# Shaping a minibinder for an ester cyclase

An aspartate sits at the start of a helix in this ester cyclase from Pseudonocardiaceae, offering a binder hydrogen bonds through both its backbone and its charged side chain. The site also includes leucines and strands bearing valines and a tyrosine.

Target sequence: MTGTAHYKRLVLELCRAFNDGKISRIDDYLTPDFADLGVSAGPDWFKSSIQALRRSFKDARWDVLGLVAEGTTIVVRLRFSGVHVGDHLGVAPTRCSVSVEQVHIYEGRDGRLATHYCVRDDLELLDQLGVRPDTTMVGETKPMRKKKVAAAAL

Starting binder, 65 residues: MKLFKVTLEDVGLDVIILYDEKNKRYYGSVKNPKRLILSSIKTQSLFVLLDNGKLKEYKFKEILS

Computed backbone of the complex, before any changes:
Amino acid sequence: MTGTAHYKRLVLELCRAFNDGKISRIDDYLTPDFADLGVSAGPDWFKSSIQALRRSFKDARWDVLGLVAEGTTIVVRLRFSGVHVGDHLGVAPTRCSVSVEQVHIYEGRDGRLATHYCVRDDLELLDQLGVRPDTTMVGETKPMRKKKVAAAAL
Amino acid sequence: MKLFKVTLEDVGLDVIILYDEKNKRYYGSVKNPKRLILSSIKTQSLFVLLDNGKLKEYKFKEILS
């Protein structure tokens, strides 16, 4: 009942809720301590983030491109699209249409989704809006004092 | 798939990197970001805004090497 297929279904239902704008239903799928980007602020903070995107992008849609599931981890590839009508990443509305890939990583716990990370394609999005930030080339080698590497099974 | 947690000491950021072994692609996100971070799926990297106003690129593959 709380196996991989269950969590896969919850993620797909979240994507439907993103597209329908019926964000209140998300509460049933998320743990009370739901953590987004490592911040355990609960479902309301996550819902606010989605709603902010829907305000900034008219006709916002998250279309599933593919899904990989292993244990309690669900990785979904999405295409995010919409029309840029509100502030985003410090850019005033351009009315440009955008279409970019996102990767979302969810971890399930106790029959609900407990964590989320979003991988966005910010540079591609900004390019589609007609904005390209400067990048600075740094030296080929810069000493990394420490690496902490934690491999978790997915 | 494998998940890695790495600290970029020069900028004080904790990065989560997902390696999709099947497709040989790296994806990354930042925990609790406290400065402007731009990610790129095409280049498989993060761009971090430095105090001098310039963006520095951190490629996920190089972070893990």

All structures here are computed, and the effects on binding are predicted from them rather than measured. Each mutant is made from the running best, initially the starting binder, and compared with it. Changes always refer to binder residues.

## Mutant 1

Problem: Does S39K+F47Y strengthen or weaken the predicted complex?

Solution: It weakens it. Binder Ser39, on strand 4, hydrogen-bonds to target Arg120, Asp122 and Leu123, while binder Phe47, on strand 5, rests against target Leu123 and Thr135. The mutant has no reliable placement. Lysine may be too long for serine's bonds, but either change could be responsible.

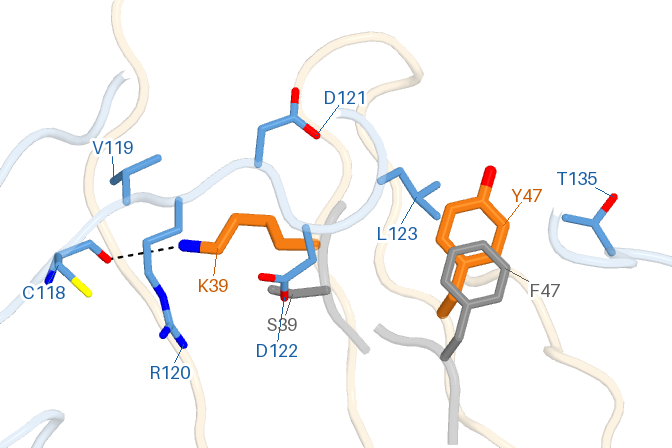
S39K+F47Y near target Arg120, Asp122, Leu123 and Thr135, with old side chains gray, new ones orange and target residues blue. Here and below, any dashes link polar atoms that lie close in one sampled model; the text goes by what most predictions agree on, which may be fewer bonds.

## Mutant 2

Problem: What verdict would you give M1D+S40H for binding?

Solution: Unfavourable; predicted binding goes down. Binder Met1, on strand 1, covers target Val68 and Val75, and binder Ser40, on strand 4, meets target Leu123. The mutant's position is uncertain. Charge beside the valines or bulk beside the leucine may be the cause.

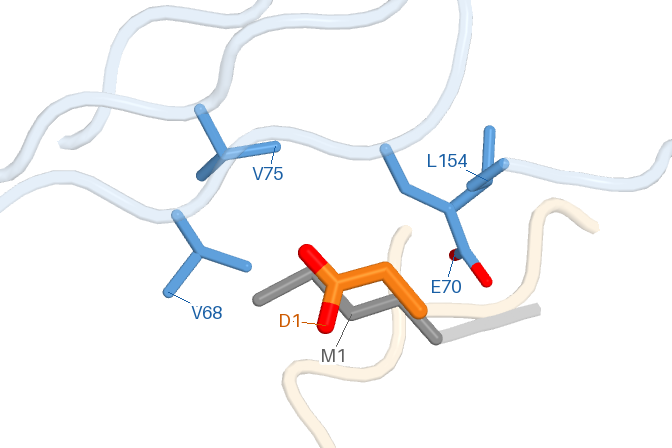
M1D, overlaid on the earlier pose, near target Val68 and Val75.

## Mutant 3

Problem: What happens to binding if we go with I16Y+S39Y?

Solution: Predicted binding gets weaker. Large rings replace binder Ile16, which lies on strand 2 against target Tyr117, and the binder's hydrogen-bonding Ser39. No dependable arrangement emerges, so crowding is only a guess.

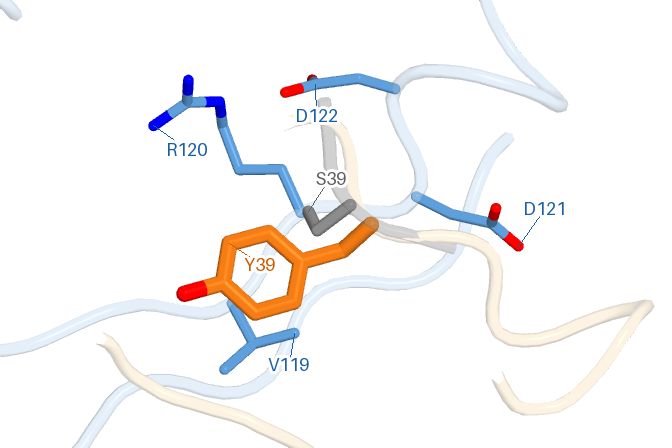
S39Y near target Arg120 and Asp122.

## Mutant 4

Problem: Is I16Q+F47R worth pursuing for binding?

Solution: No, it is predicted to bind worse, with no clear docking position. Polar glutamine and charged arginine probably substitute poorly for the hydrophobic groups against target Tyr117 and Leu123.

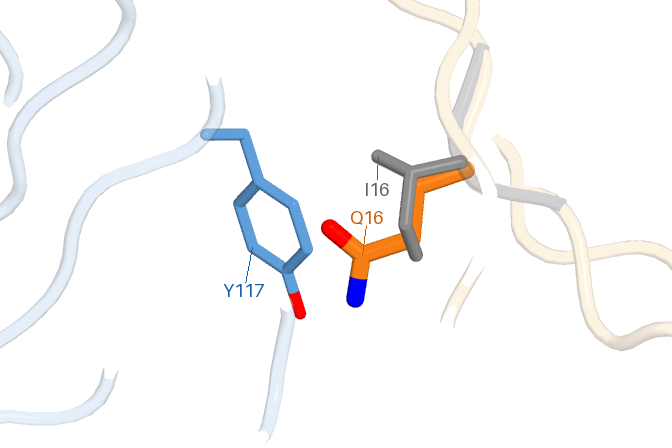
I16Q, overlaid on the earlier pose, near target Tyr117.

## Mutant 5

Problem: Does M1E+L18V strengthen or weaken the complex?

Solution: It weakens the modelled complex, leaving its geometry uncertain. Binder Leu18, on strand 2, touches target Ile105 and shares target Val75 with binder Met1. Adding charge and shortening a side chain may leave this greasy patch poorly covered.

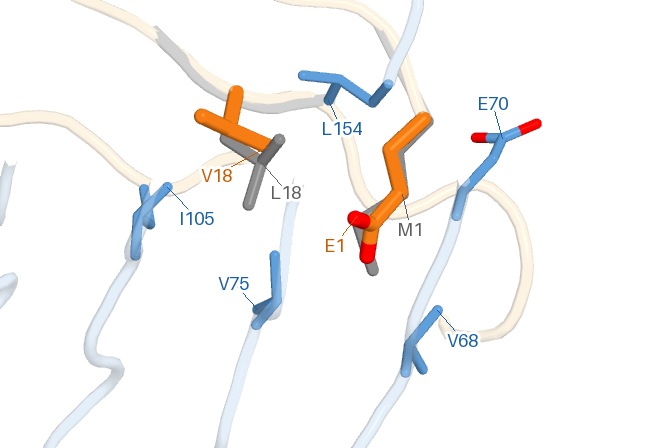
M1E+L18V, overlaid on the earlier pose, near target Val68, Val75 and Ile105.

## Mutant 6

Problem: What verdict would you give Y27I+F47I?

Solution: Unfavourable; computed binding drops. Binder Tyr27, on strand 3, lies across target Val103 and Val119, and binder Phe47 covers target Leu123. The mutant cannot be placed reliably. Isoleucine is hydrophobic too, but may lack a ring's reach.

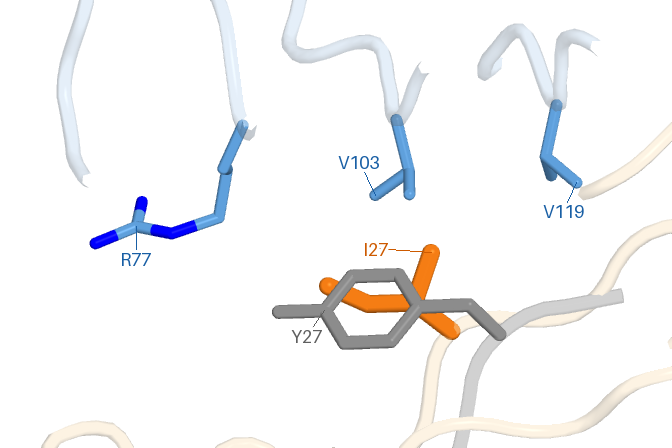
Y27I near target Val103 and Val119.

## Mutant 7

Problem: What happens to binding with I41N+K54S?

Solution: It is expected to weaken. Binder Ile41, in a loop, leans on target Glu101 and Asp121, whereas binder Lys54, on strand 6, has no lasting partner. Lost packing at 41 is a plausible cause, though there is no trustworthy mutant structure to check.

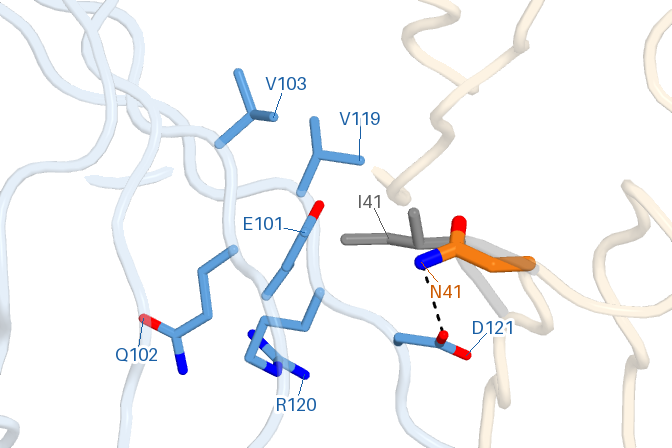
I41N near target Glu101 and Asp121.

## Mutant 8

Problem: Is S39T+I41L worth pursuing?

Solution: Yes, it is predicted to bind better and becomes the running best. Binder Thr39 keeps serine's hydroxyl and hydrogen bonds. Binder Leu41 still meets target Glu101 and Asp121, while binder Lys31 loses touch with target Tyr117. These contacts do not explain the gain.

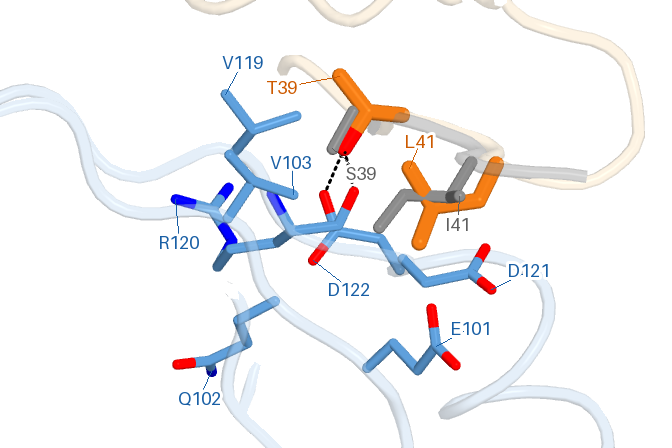
S39T+I41L near target Glu101, Arg120, Asp121 and Asp122.

## Mutant 9

Problem: Does F47R+L55S strengthen or weaken the complex?

Solution: It greatly weakens the predicted complex. Binder Phe47 covers target Leu123, and binder Leu55, on strand 6, covers target Pro133 and Thr135. Making both polar probably strips away hydrophobic packing, and no convincing fit remains.

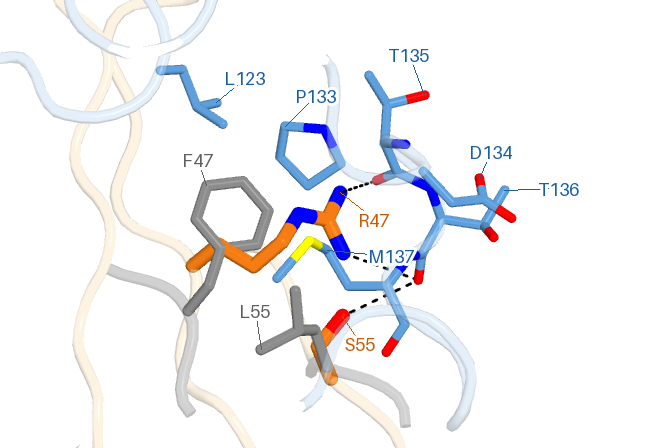
F47R+L55S near target Leu123, Pro133 and Thr135.

## Mutant 10

Problem: What verdict would you give S29A+T39Y?

Solution: Unfavourable; predicted binding falls. Binder Ala29, on strand 3, loses serine's hydrogen bond to the target's Cys118 backbone. Binder Tyr39 keeps its backbone bonds and leans on target Val119 and Arg120, but gives up threonine's side-chain bonds to target Arg120 and Asp122. Either loss could matter.

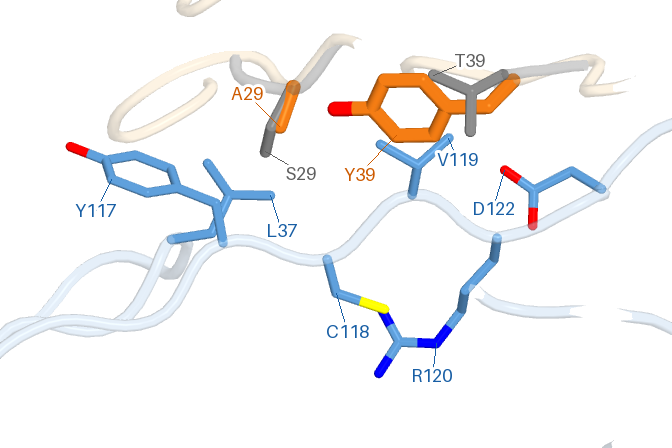
S29A+T39Y near target Cys118, Arg120 and Asp122, with the old binder overlaid on the new pose.

## Mutant 11

Problem: What happens to binding with K31M+K54Q?

Solution: Nothing really; predicted binding is roughly unchanged, and the running best stays. At binder loop position 31, methionine trades lysine's contact with target Gly38 for target Leu37 and Tyr117, while binder Ser29 stops touching that tyrosine. These shifts may cancel. Binder position 54 makes little contact either way.

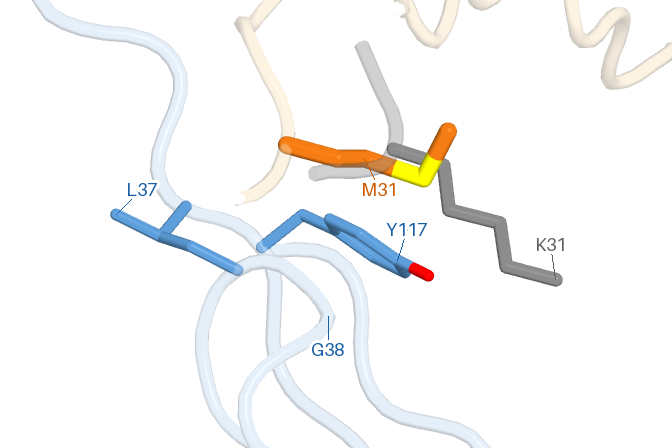
K31M near target Leu37, Gly38 and Tyr117.

## Mutant 12

Problem: Is L3K+L41I worth pursuing?

Solution: No, it is expected to bind worse. On binder strand 1, Leu3 only grazes target Ile105, whereas Lys3 forms a salt bridge with target Glu107. Binder Ile41 adds contact with target Gln102. However, the binder shifts, its Leu38 leaving target Leu126 and its Thr39 losing a side-chain bond to target Asp122. Those losses may outweigh the gains.

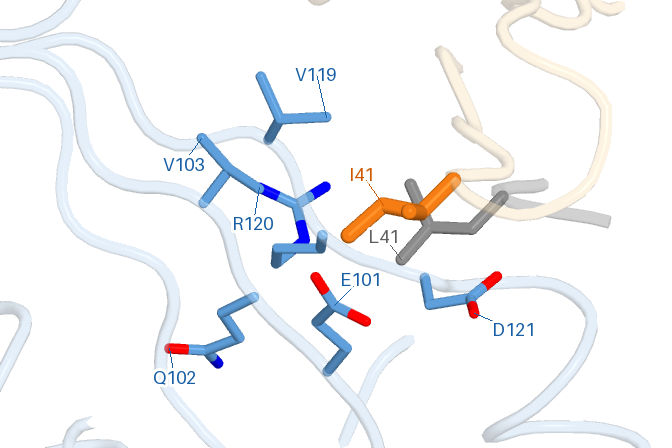
L41I near target Glu101, Gln102 and Asp121.

## Mutant 13

Problem: Does S29I+K31N strengthen or weaken the complex?

Solution: It sharply weakens the modelled complex, which has no dependable arrangement. Binder Ser29 sits close against target Tyr117 and Cys118, where isoleucine may not fit. Replacing binder Lys31 beside target Gly38 could also contribute.

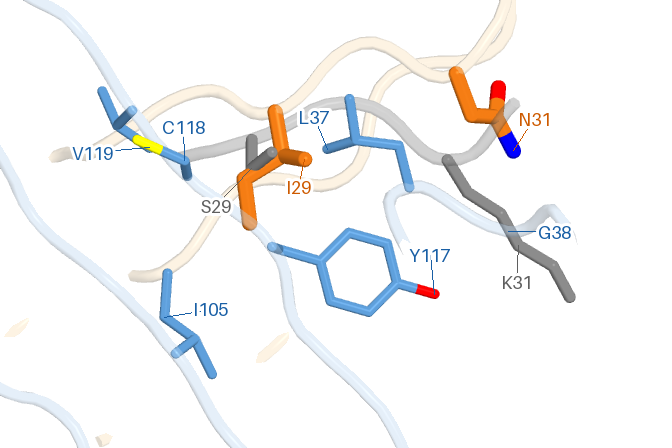
S29I+K31N near target Gly38, Tyr117 and Cys118.

## Mutant 14

Problem: What verdict would you give Y27M+L55K?

Solution: Very unfavourable; predicted binding falls steeply, and the binder's placement is unclear. The changes remove the ring against target Val103 and Val119 and put charge where leucine meets target Pro133 and Thr135. Both plausibly spoil hydrophobic packing.

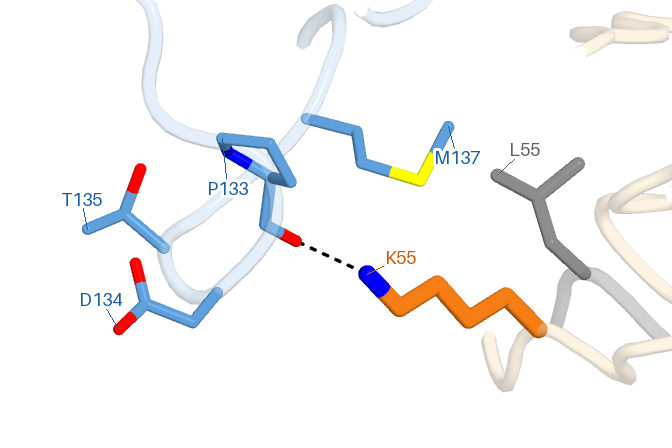
L55K near target Pro133 and Thr135.

## Mutant 15

Problem: What happens to binding if we go with T39V?

Solution: Computed binding gets weaker. Valine resembles threonine with a methyl replacing the hydroxyl. Backbone bonds survive, but the side-chain bonds to target Asp122 and the target's Arg120 backbone vanish, and some packing elsewhere loosens. This lone change suggests that the hydroxyl matters beyond shape.

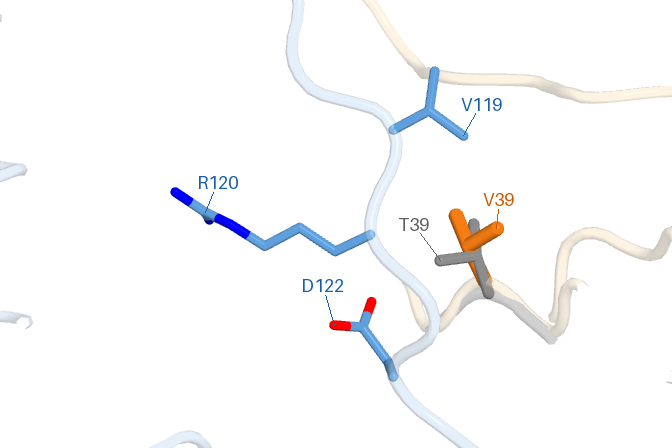
T39V near target Arg120 and Asp122, with the old binder overlaid on the new pose.

## Mutant 16

Problem: Is K31E worth pursuing?

Solution: Yes, it is predicted to bind far better and becomes the running best. Where lysine touches only target Gly38, binder Glu31 also reaches target Leu37 and Tyr117 and hydrogen-bonds to the tyrosine. Methionine reaches both without a gain in mutant 11, which points to the hydrogen bond. Elsewhere, binder Met1 gains a backbone bond to target Leu154, and binder Glu9 meets target Arg145, which may also help.

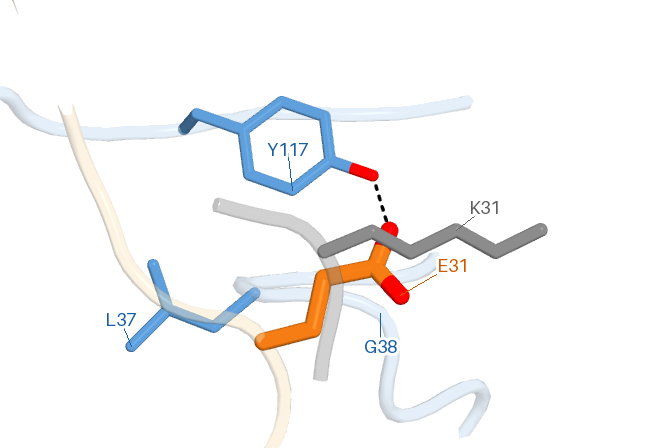
K31E near target Leu37, Gly38 and Tyr117.

## Mutant 17

Problem: Does F4Y+L64T strengthen or weaken the complex?

Solution: It weakens the predicted complex. Binder Phe4, on strand 1, brushes target Val149 and Ala150, and the binder's helical Leu64 brushes target Lys146. Neither replacement holds a contact. Strand 1 also loses backbone bonds to target Ala152 and Leu154, suggesting an indirect cost to strand pairing.

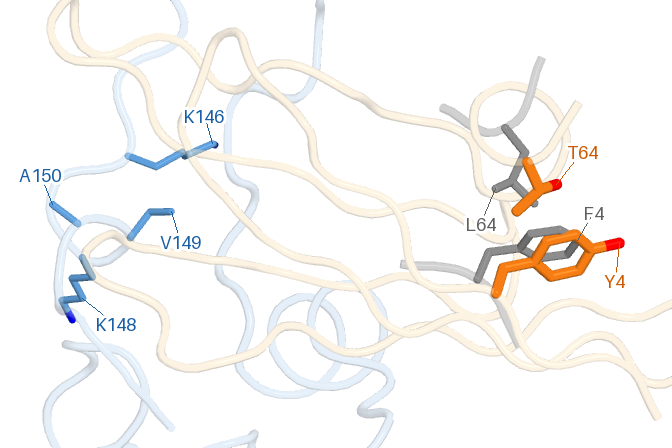
F4Y+L64T near target Lys146, Val149 and Ala150.

## Mutant 18

Problem: What verdict would you give S29A+L49Q?

Solution: Favourable; predicted binding goes up, making this the running best. Binder Ala29 gives up the bond to target Cys118, and binder position 49, on strand 5, has no stable contact before or after. Packing reshuffles around target Pro133, Thr135 and Met137 without clearly explaining the gain. In hindsight, T39Y looks the likelier culprit in mutant 10.

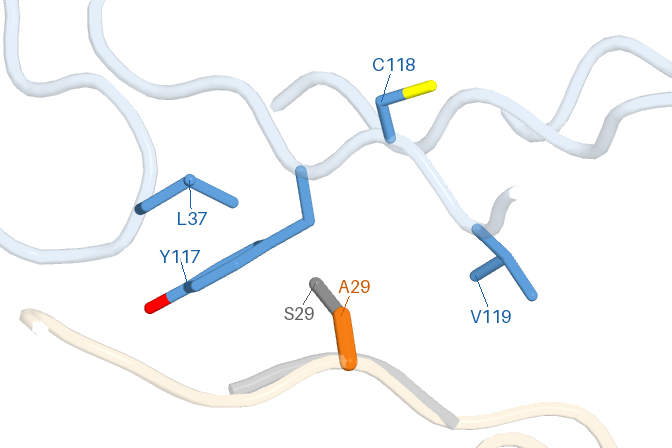
S29A near target Cys118 and Val119.

## Mutant 19

Problem: What happens to binding with E31Y+K54H?

Solution: Predicted binding gets much weaker, and no reliable fit emerges. The changes remove the carboxylate bonded to target Tyr117 and the lysine now resting on target Met137. Mutant 16 makes losing glutamate the main suspect, although histidine may contribute.

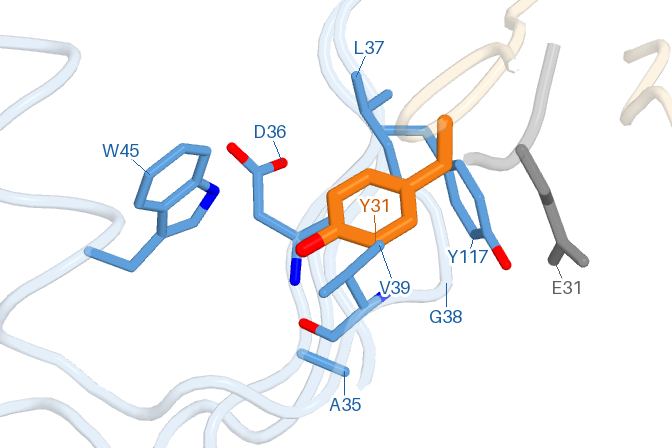
E31Y, overlaid on the earlier pose, near target Leu37, Gly38 and Tyr117.

## What this target wants

The overall best is mutant 18, which carries S29A+K31E+S39T+I41L+L49Q. It is predicted to bind far better than the start, with a confidently modelled interface.

Final sequence: MKLFKVTLEDVGLDVIILYDEKNKRYYGAVENPKRLILTSLKTQSLFVQLDNGKLKEYKFKEILS

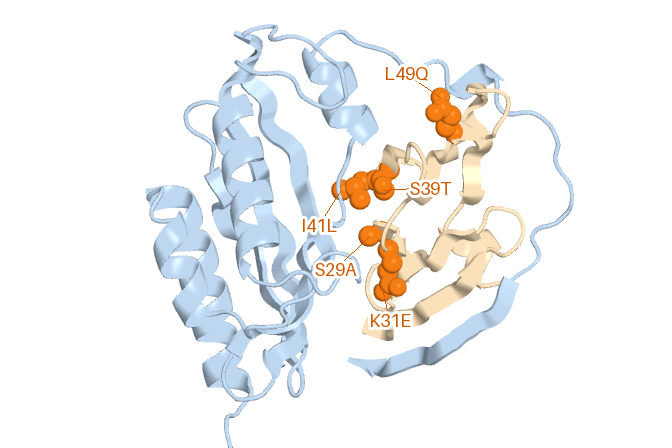
The final complex, with the target pale blue, the binder pale orange and side chains that differ from the start as orange spheres.

The predictions most clearly favour glutamate at binder position 31, hydrogen-bonded to target Tyr117, and a small hydroxyl-bearing residue at binder position 39, whose backbone pairs with target Asp122 and Leu123. Threonine beats valine there, although its side-chain bonds are not evident in the final model, so the reason remains tentative.

Evidence from paired changes is less direct. In the binder, it favours hydrophobic residues at 1, 16 and 18 against the target's strands, tyrosine at 27, phenylalanine at 47, leucine at 41 and 55, and a small residue at 29. Binder Leu38, never varied, sits among target Leu89, Leu123 and Leu126, while binder strand 1 pairs with the target's C-terminal strand.

The predictions argue against adding charge or polarity at the hydrophobic contacts, putting bulk at binder positions 29 or 39, and disturbing that strand pairing.